The target is a filamentous hemagglutinin N-terminal domain-containing protein from Campylobacter jejuni.

Target sequence: MLYQVGGGKFTHGTSGTIHTSGNTVTITGKGQNHVIQWGGGFNIAQGESVNFTTSGKNYLNIAYQKDASKINGALNGGNNNIFLVNPMGVLIGKTGTITAGKFVASTTPLNDENVKTFFKARS

Starting nanobody, numbered sequentially along the chain: QVQLVETGGGLVQAGGSLRLSCAASGRSISNYYMAWFRQAPGTEREFVALIFTGGGKIYADSVKGRFVISRDNDKNMAYLQMNSLKSEDTAIYYCGAIPSGRDYYSVGAEAVDYWGQGTQVTVSS

Predicted starting complex, target first:
């Protein structure tokens, strides 16, 4: 299964929906804490949007890809807490805009145990 | 060592605009992400906006579409243009500098190495 800006899968017992329409990906988590693995990577081109439609929820986005995640479009996180993990880094370009209650980017890879405990150690 | 001084605060009616400036000295801000936080009485200091060295921006949801962060590395300045001000925007606004080149980005106050003294913004209804 290949995921680009328009794809991803809730994992580690979390659930929700991910819907792609045109240049927009819409993410709605059903719980309080969410883990999404982006098999095709996490990149947002200029003119594209990724929207988290909930309020005050936590989203751990895991994107193990060969290059840094490039954010040149809109990451609309609302007041959700958005975490992005890419061991190759995260680059927020001049045209990129992020809205979030909290935004954290990290290059530290996570194993399954670290993912399961991720939100207990972080806010 | 970076020293930061905020200016541009004041009293403004709801719906109005203000532009805050953050003057840095001691070092060039070219190697720093610049951020604005605010604190109202009885609350914790909350994130408002951040601009990366390359110009990418992060906004708190409460200010998106109303506030615009910018920087001028040649003048060693960061700015916060505040439009459509609301009474809930009343706070002391702080400029912060965050070293670039970390393998970890956070919009929390704990990421800030250098703070300004703050400037009061009061929005009357």

All structures and outcomes described here were computed, and no binding was measured in an experiment.

The first design changed the binder's Gly56, in CDR2, to Trp, and ranked far worse than the start. The glycine had made a backbone hydrogen bond with target Gly93, whereas the variant could not be placed reliably. Such a close approach of two main chains may leave no room for an indole ring.

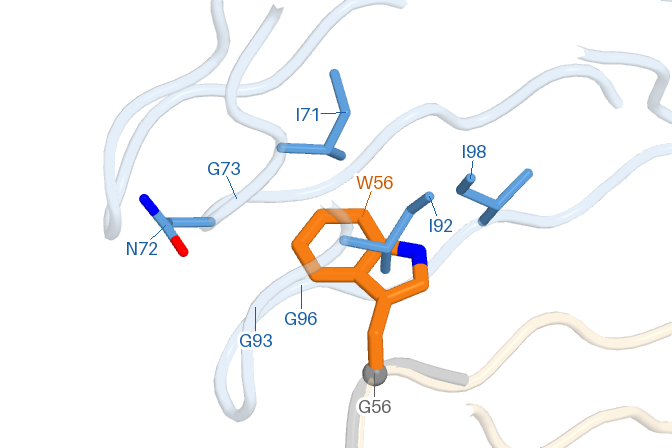
Gly56 to Trp, overlaid on the earlier pose near target Ile92, Gly93 and Gly96, with the old side chain gray, the new one orange and target residues blue. Only one of the repeated predictions is pictured each time, with dashes for its possible hydrogen bonds; the discussion ignores those that don't recur across predictions.

Gly56 to Leu together with Ile58 to Trp also ranked far worse. The binder's Ile58 had rested against target Ile98 and Phe103, a hydrophobic patch well suited to a compact aliphatic group. No dependable complex emerged, and either enlargement could have crowded CDR2 away from the target.

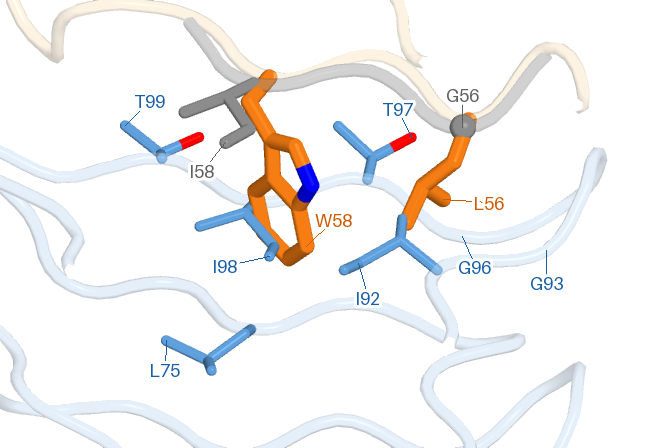
Gly56 to Leu and Ile58 to Trp, overlaid on the earlier pose beside target Ile92, Gly93 and Ile98.

The next design combined Lys57 to Arg in CDR2 with Tyr104 to Ile and Gly108 to Pro in CDR3. It ranked far worse, and its position on the target was uncertain. Lys57 had bonded through its backbone to target Gly96 and Ile98, and Tyr104 had leaned on target Val104. Gly108 had no steady contact, but proline there could have restricted the shape of the loop.

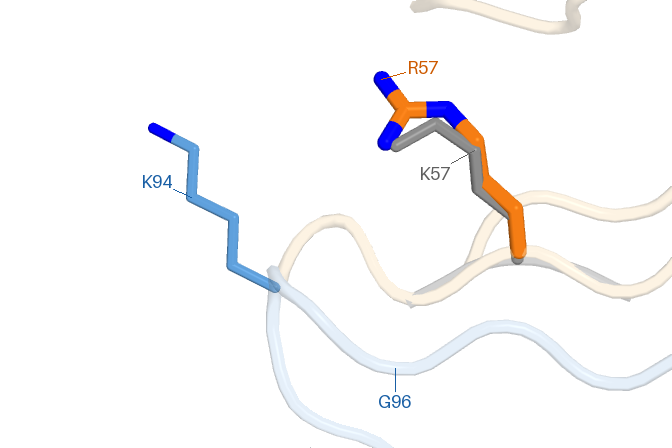
Lys57 to Arg, overlaid on the earlier pose near target Lys94 and Gly96.

With Tyr59 to Leu and Tyr105 to Pro, the binder ranked worse and had no well-defined placement. Both tyrosines had paired main chain to main chain with target strands, Tyr59 with Ile98 and Ala100, and Tyr105 with Ala105. Proline lacks the amide hydrogen used in such pairing, making it a suspect, although replacing the ring that lay against target Thr97 may also have mattered.

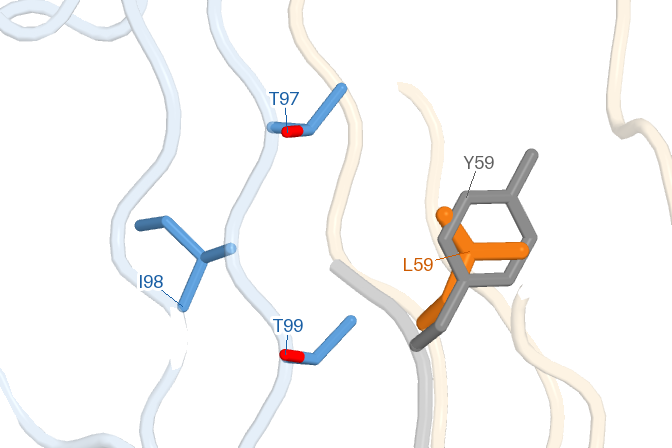
Tyr59 to Leu, with target Thr97, Ile98 and Thr99.

A lone change in CDR3, Val107 to Thr, ranked far better and became the running best. The valine had touched target Lys102 and Phe103 and paired with the backbone of Phe103. Threonine kept the pairing and the contact with Phe103, while its hydroxyl added a hydrogen bond to that residue's main chain. The two side chains are nearly the same shape, so the gain probably came from placing a polar group beside an available backbone partner without adding bulk.

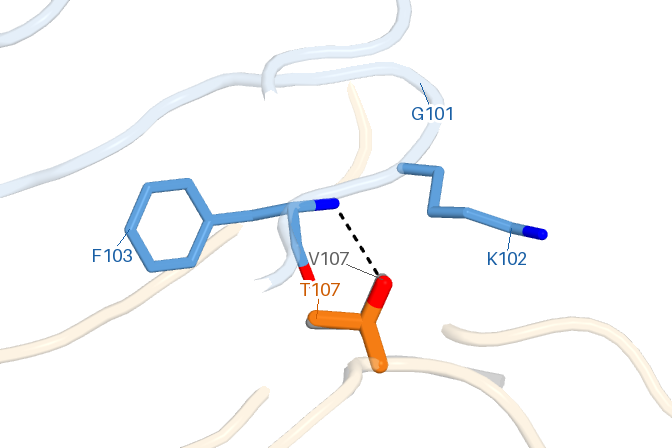
Val107 to Thr, with target Gly101, Lys102 and Phe103.

On this new background, Gly55 to Glu, Gly56 to Tyr and Tyr105 to Lys ranked far worse, yielding no credible complex. In the running best, the binder's Tyr105 lay against target Ile92, Phe103 and Ala105 and hydrogen-bonded to the backbone of Val90. Lysine would bring a charge into that largely nonpolar site, though the loss of the CDR2 glycines could equally have been responsible.

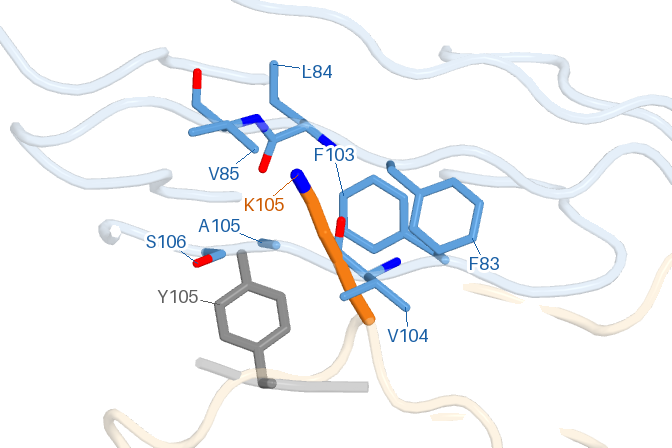
Tyr105 to Lys, overlaid on the earlier pose near target Phe103, Val104 and Ala105.

Phe52 to Arg, Gly55 to Thr and Tyr105 to Asp gave a design that ranked far worse. The binder's Phe52 had covered target Ile92, while Gly55 had only grazed target Gly93 and Lys94. The variant found no convincing fit, plausibly because both aromatic rings around Ile92 had given way to charged groups, which are costly to shield from water.

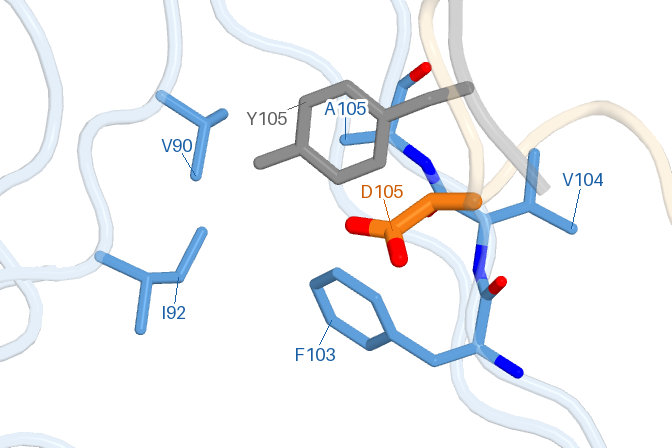
Tyr105 to Asp, overlaid on the earlier pose among target Val90, Ile92 and Phe103.

Pairing Gly55 to Gln with Lys57 to Trp left the binder ranking far worse, with an unreliable pose. The bonds from Lys57 to target Gly96 and Ile98 had involved only its backbone, and tryptophan could in principle make them too. The old contacts therefore offered no clear explanation.

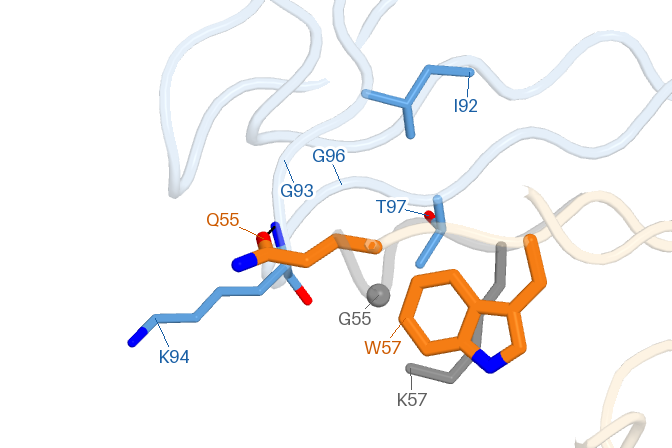
Gly55 to Gln and Lys57 to Trp, with target Gly93, Lys94, Gly96 and Thr97.

A design carrying Gly56 to Arg, Tyr59 to Asn and Tyr105 to Phe ranked far worse and could not be docked with confidence. Phenylalanine preserved the ring that faced target Phe103 and was chemically the mildest change. Suspicion fell more on the other two, which put a long side chain next to target Gly93 and took a ring away from target Thr97.

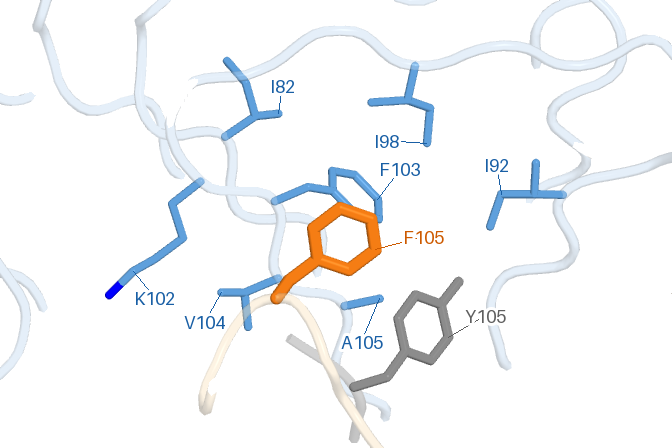
Tyr105 to Phe, overlaid on the earlier pose near target Ile92, Phe103 and Ala105.

Tyr105 to Arg, made alone, ranked far worse. The tyrosine's contacts with target Val90, Ile92, Phe103 and Ala105 gave way to an unresolved arrangement. Here the loss could be assigned to one position, and it suggested that a flexible, charged side chain was a poor substitute for an aromatic ring on this hydrophobic surface.

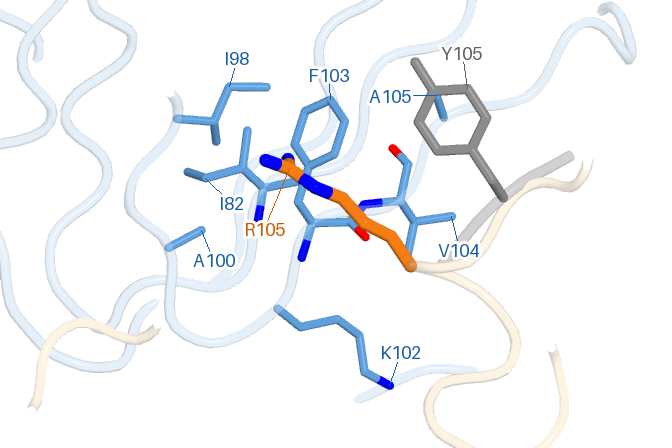
Tyr105 to Arg, overlaid on the earlier pose near target Ile98, Phe103 and Ala105.

Changing Gly54 to Asn and Gly55 to Leu produced a design that ranked worse. Both glycines had merely brushed target Gly93 and Lys94. Now Asn54 hydrogen-bonded to the backbone of target Ile92, Leu55 lay along target Lys94, and the binder's Tyr105 gained packing against target Val90. However, the backbone bond between binder Gly56 and target Gly93 disappeared, and the new contacts apparently did not make up for disturbing the loop.

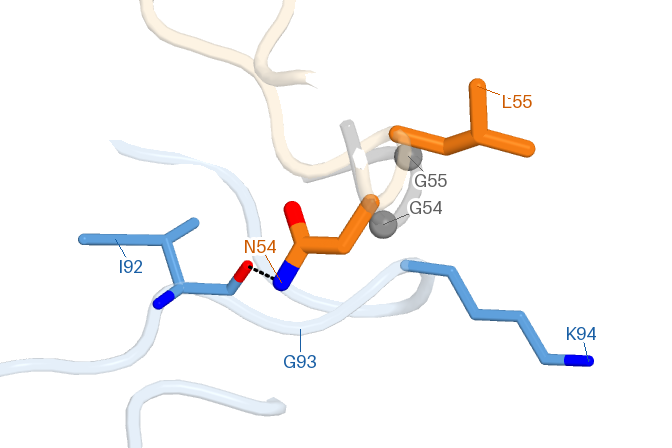
Gly54 to Asn and Gly55 to Leu, with target Ile92, Gly93 and Lys94.

Lys57 to Arg, Tyr104 to Leu and Ser106 to Phe ranked about the same as the running best, which was retained. Arg57 kept the backbone bonds to target Gly96 and Ile98. Leu104 largely withdrew from target Val104, and Phe106 took over that contact, while the binder's Asp103 lost its hydrogen bonds to target Thr107. Gains and losses may have cancelled. The tolerance of Arg57 also hinted that the earlier trouble had come from Ile104 or Pro108.

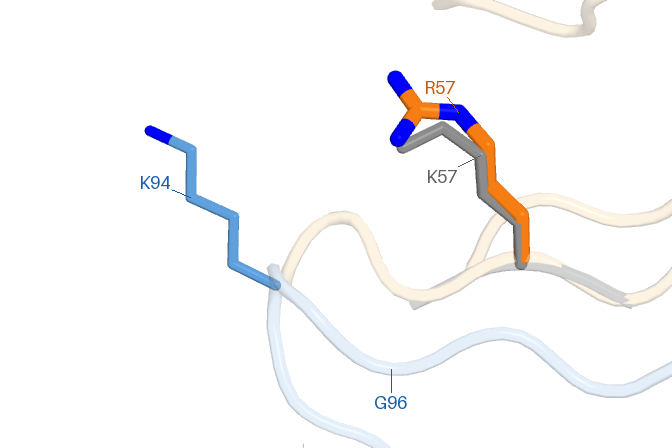
Lys57 to Arg, with target Lys94 and Gly96.

The combination of Tyr59 to Asn, Asp103 to Pro and Tyr105 to His ranked far worse, with no trustworthy pose. The binder's Asp103 had held target Thr107 through its main chain, a role for which proline is poorly equipped. The other changes put smaller, more polar groups against target Thr97 and Phe103, so any of the three could have contributed.

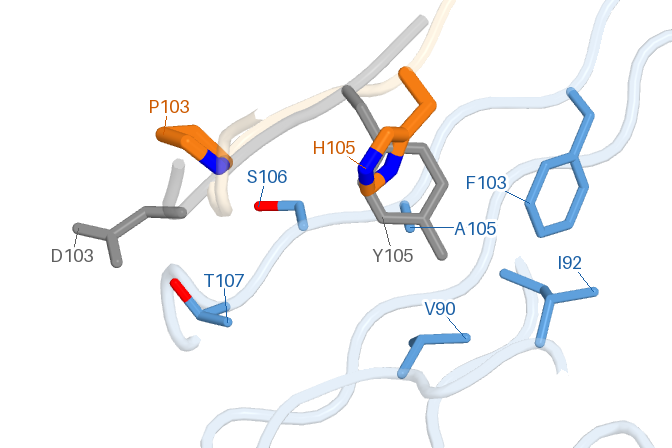
Asp103 to Pro and Tyr105 to His, with target Ile92, Phe103, Ala105 and Thr107.

Ile58 to Arg, accompanied by the reversal of binder Thr107 to Val, ranked far worse, and the complex was poorly defined. The reversal removed the hydroxyl that had bonded to the backbone of target Phe103. Arginine probably added a penalty of its own by bringing charge to target Ile98 and Phe103.

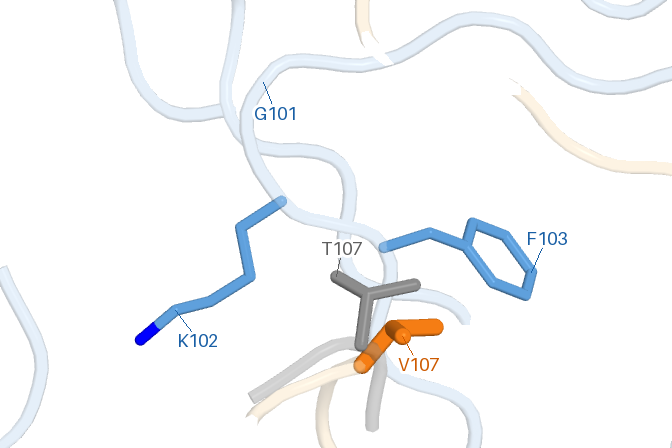
Binder Thr107 to Val, overlaid on the earlier pose beside target Gly101, Lys102 and Phe103.

Gly54 to Trp, Lys57 to Trp and Ser106 to Ile together ranked far worse and gave no settled placement. Gly54 and Ser106 had scarcely reached the target, so there was little contact to lose at either. Trp57 had now appeared in two designs that ranked far worse, though never alone, and crowding of CDR2 near target Lys94 and Gly96 was one possible cause.

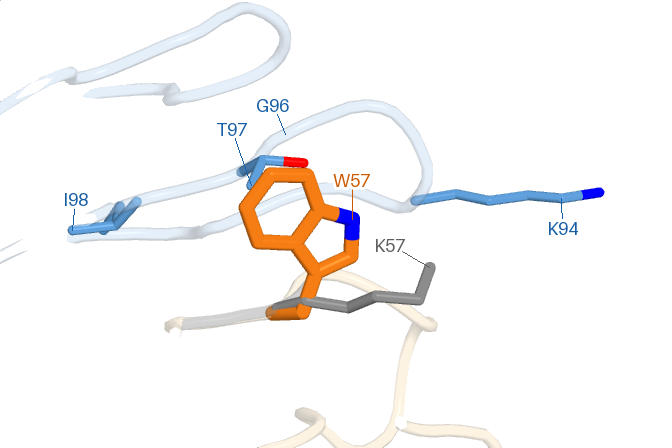
Lys57 to Trp, overlaid on the earlier pose near target Lys94, Gly96 and Thr97.

Phe52 to Tyr with Tyr59 to Met ranked far worse. Tyr52 still met target Ile92, as the binder's Ile58 now did too, and Met59 kept the backbone bonds to target Ile98 and Ala100. What disappeared was the side-chain contact with target Thr97. This suggested that the Tyr59 ring mattered beyond the strand pairing, although the new hydroxyl at position 52 might also have been unfavorable.

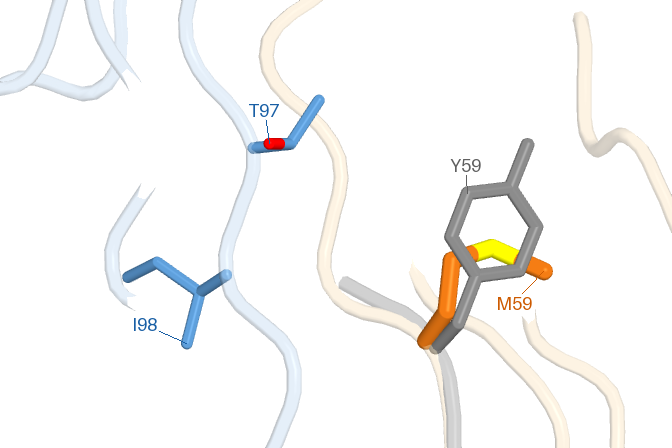
Tyr59 to Met, with target Thr97 and Ile98.

Three changes in CDR3, Asp103 to Asn, Tyr104 to Ser and Tyr105 to Phe, ranked better and were carried forward as the running best. Asn103 preserved the main-chain bonds to target Thr107, and Ser104 touched target Ser106 instead of Val104. Phe105 stayed against target Phe103 and Ala105 and kept its backbone pairing, but gave up the contact with Ile92 and the bond to Val90. The tyrosine hydroxyl was evidently dispensable in this setting. The contacts did not explain the gain, and no one change could be credited.

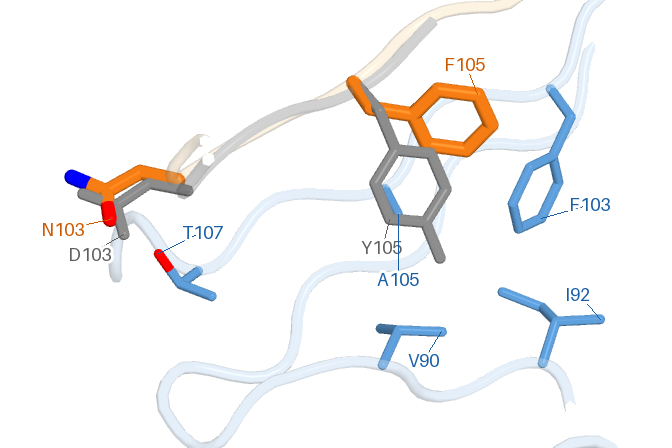
Asp103 to Asn and Tyr105 to Phe, with target Val90, Phe103, Ala105 and Thr107.

Building on that design, Phe52 to Trp and Gly55 to Arg ranked better again, and both were kept. Trp52 remained on target Ile92, and Arg55 lay against target Lys94, presumably through its aliphatic stem, since both are positively charged. The binder's Gly56 added a backbone bond to Ile92 while retaining the one to Gly93, and Ile58 also reached Ile92. In CDR3, Asn103 gained a side-chain bond to target Thr107, while Ser104 lost its contact. A snugger fit around Ile92 may account for the improvement, but the two changes were not separated.

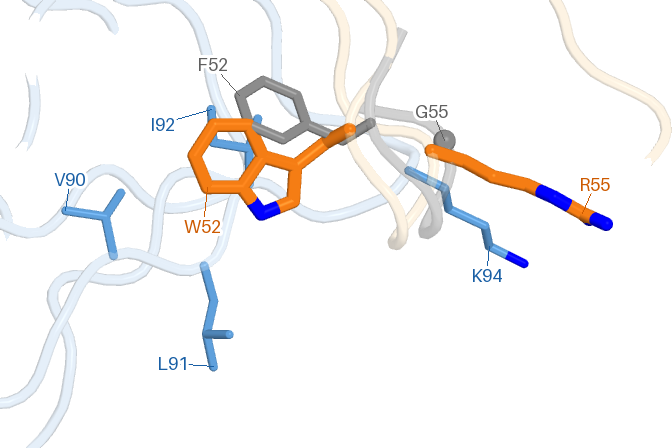
Phe52 to Trp and Gly55 to Arg, with target Val90, Leu91, Ile92 and Lys94.

That design was the best overall, ranking far better than the start and having a confidently predicted interface. It carried Trp52, Arg55, Asn103, Ser104, Phe105 and Thr107.

Final sequence: QVQLVETGGGLVQAGGSLRLSCAASGRSISNYYMAWFRQAPGTEREFVALIWTGRGKIYADSVKGRFVISRDNDKNMAYLQMNSLKSEDTAIYYCGAIPSGRNSFSTGAEAVDYWGQGTQVTVSS

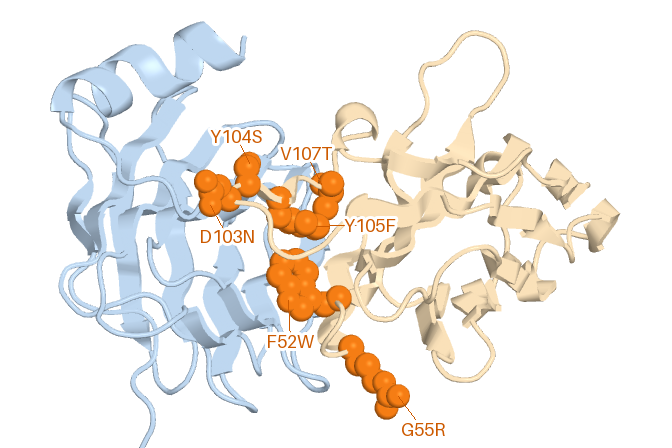
The whole final complex, with the target pale blue, the binder pale orange and the side chains that differ from the start as orange spheres.

For this target, the predictions favor a binder that pairs main chains along two stretches. Binder residues 56, 57 and 59 in CDR2 follow the target from Ile92 to Ala100, while residues 103, 105 and 107 in CDR3 meet target Thr107, Ala105 and Phe103, respectively. The framework residues Asp61 and Lys64, never varied, add contacts around target Asn76, Gly78 and Thr99.

The favored side chains cover the target's hydrophobic Ile92, Ile98 and Phe103, with Trp or Phe at binder position 52, Ile at 58 and Phe or Tyr at 105. The predictions also favor Gly at 56, Tyr at 59 against target Thr97, and above all Thr at 107, whose hydroxyl reaches the target backbone. Positions 55 and 104 appear more accommodating, and 57 accepts Lys or Arg.

The clearest things to avoid are bulk at binder position 56 and charge at 105. On the weaker evidence of combined changes, the predictions also disfavor charge at 52 or 58, Trp at 57, proline in CDR3, and any new side-chain contact gained at the expense of the backbone pairing.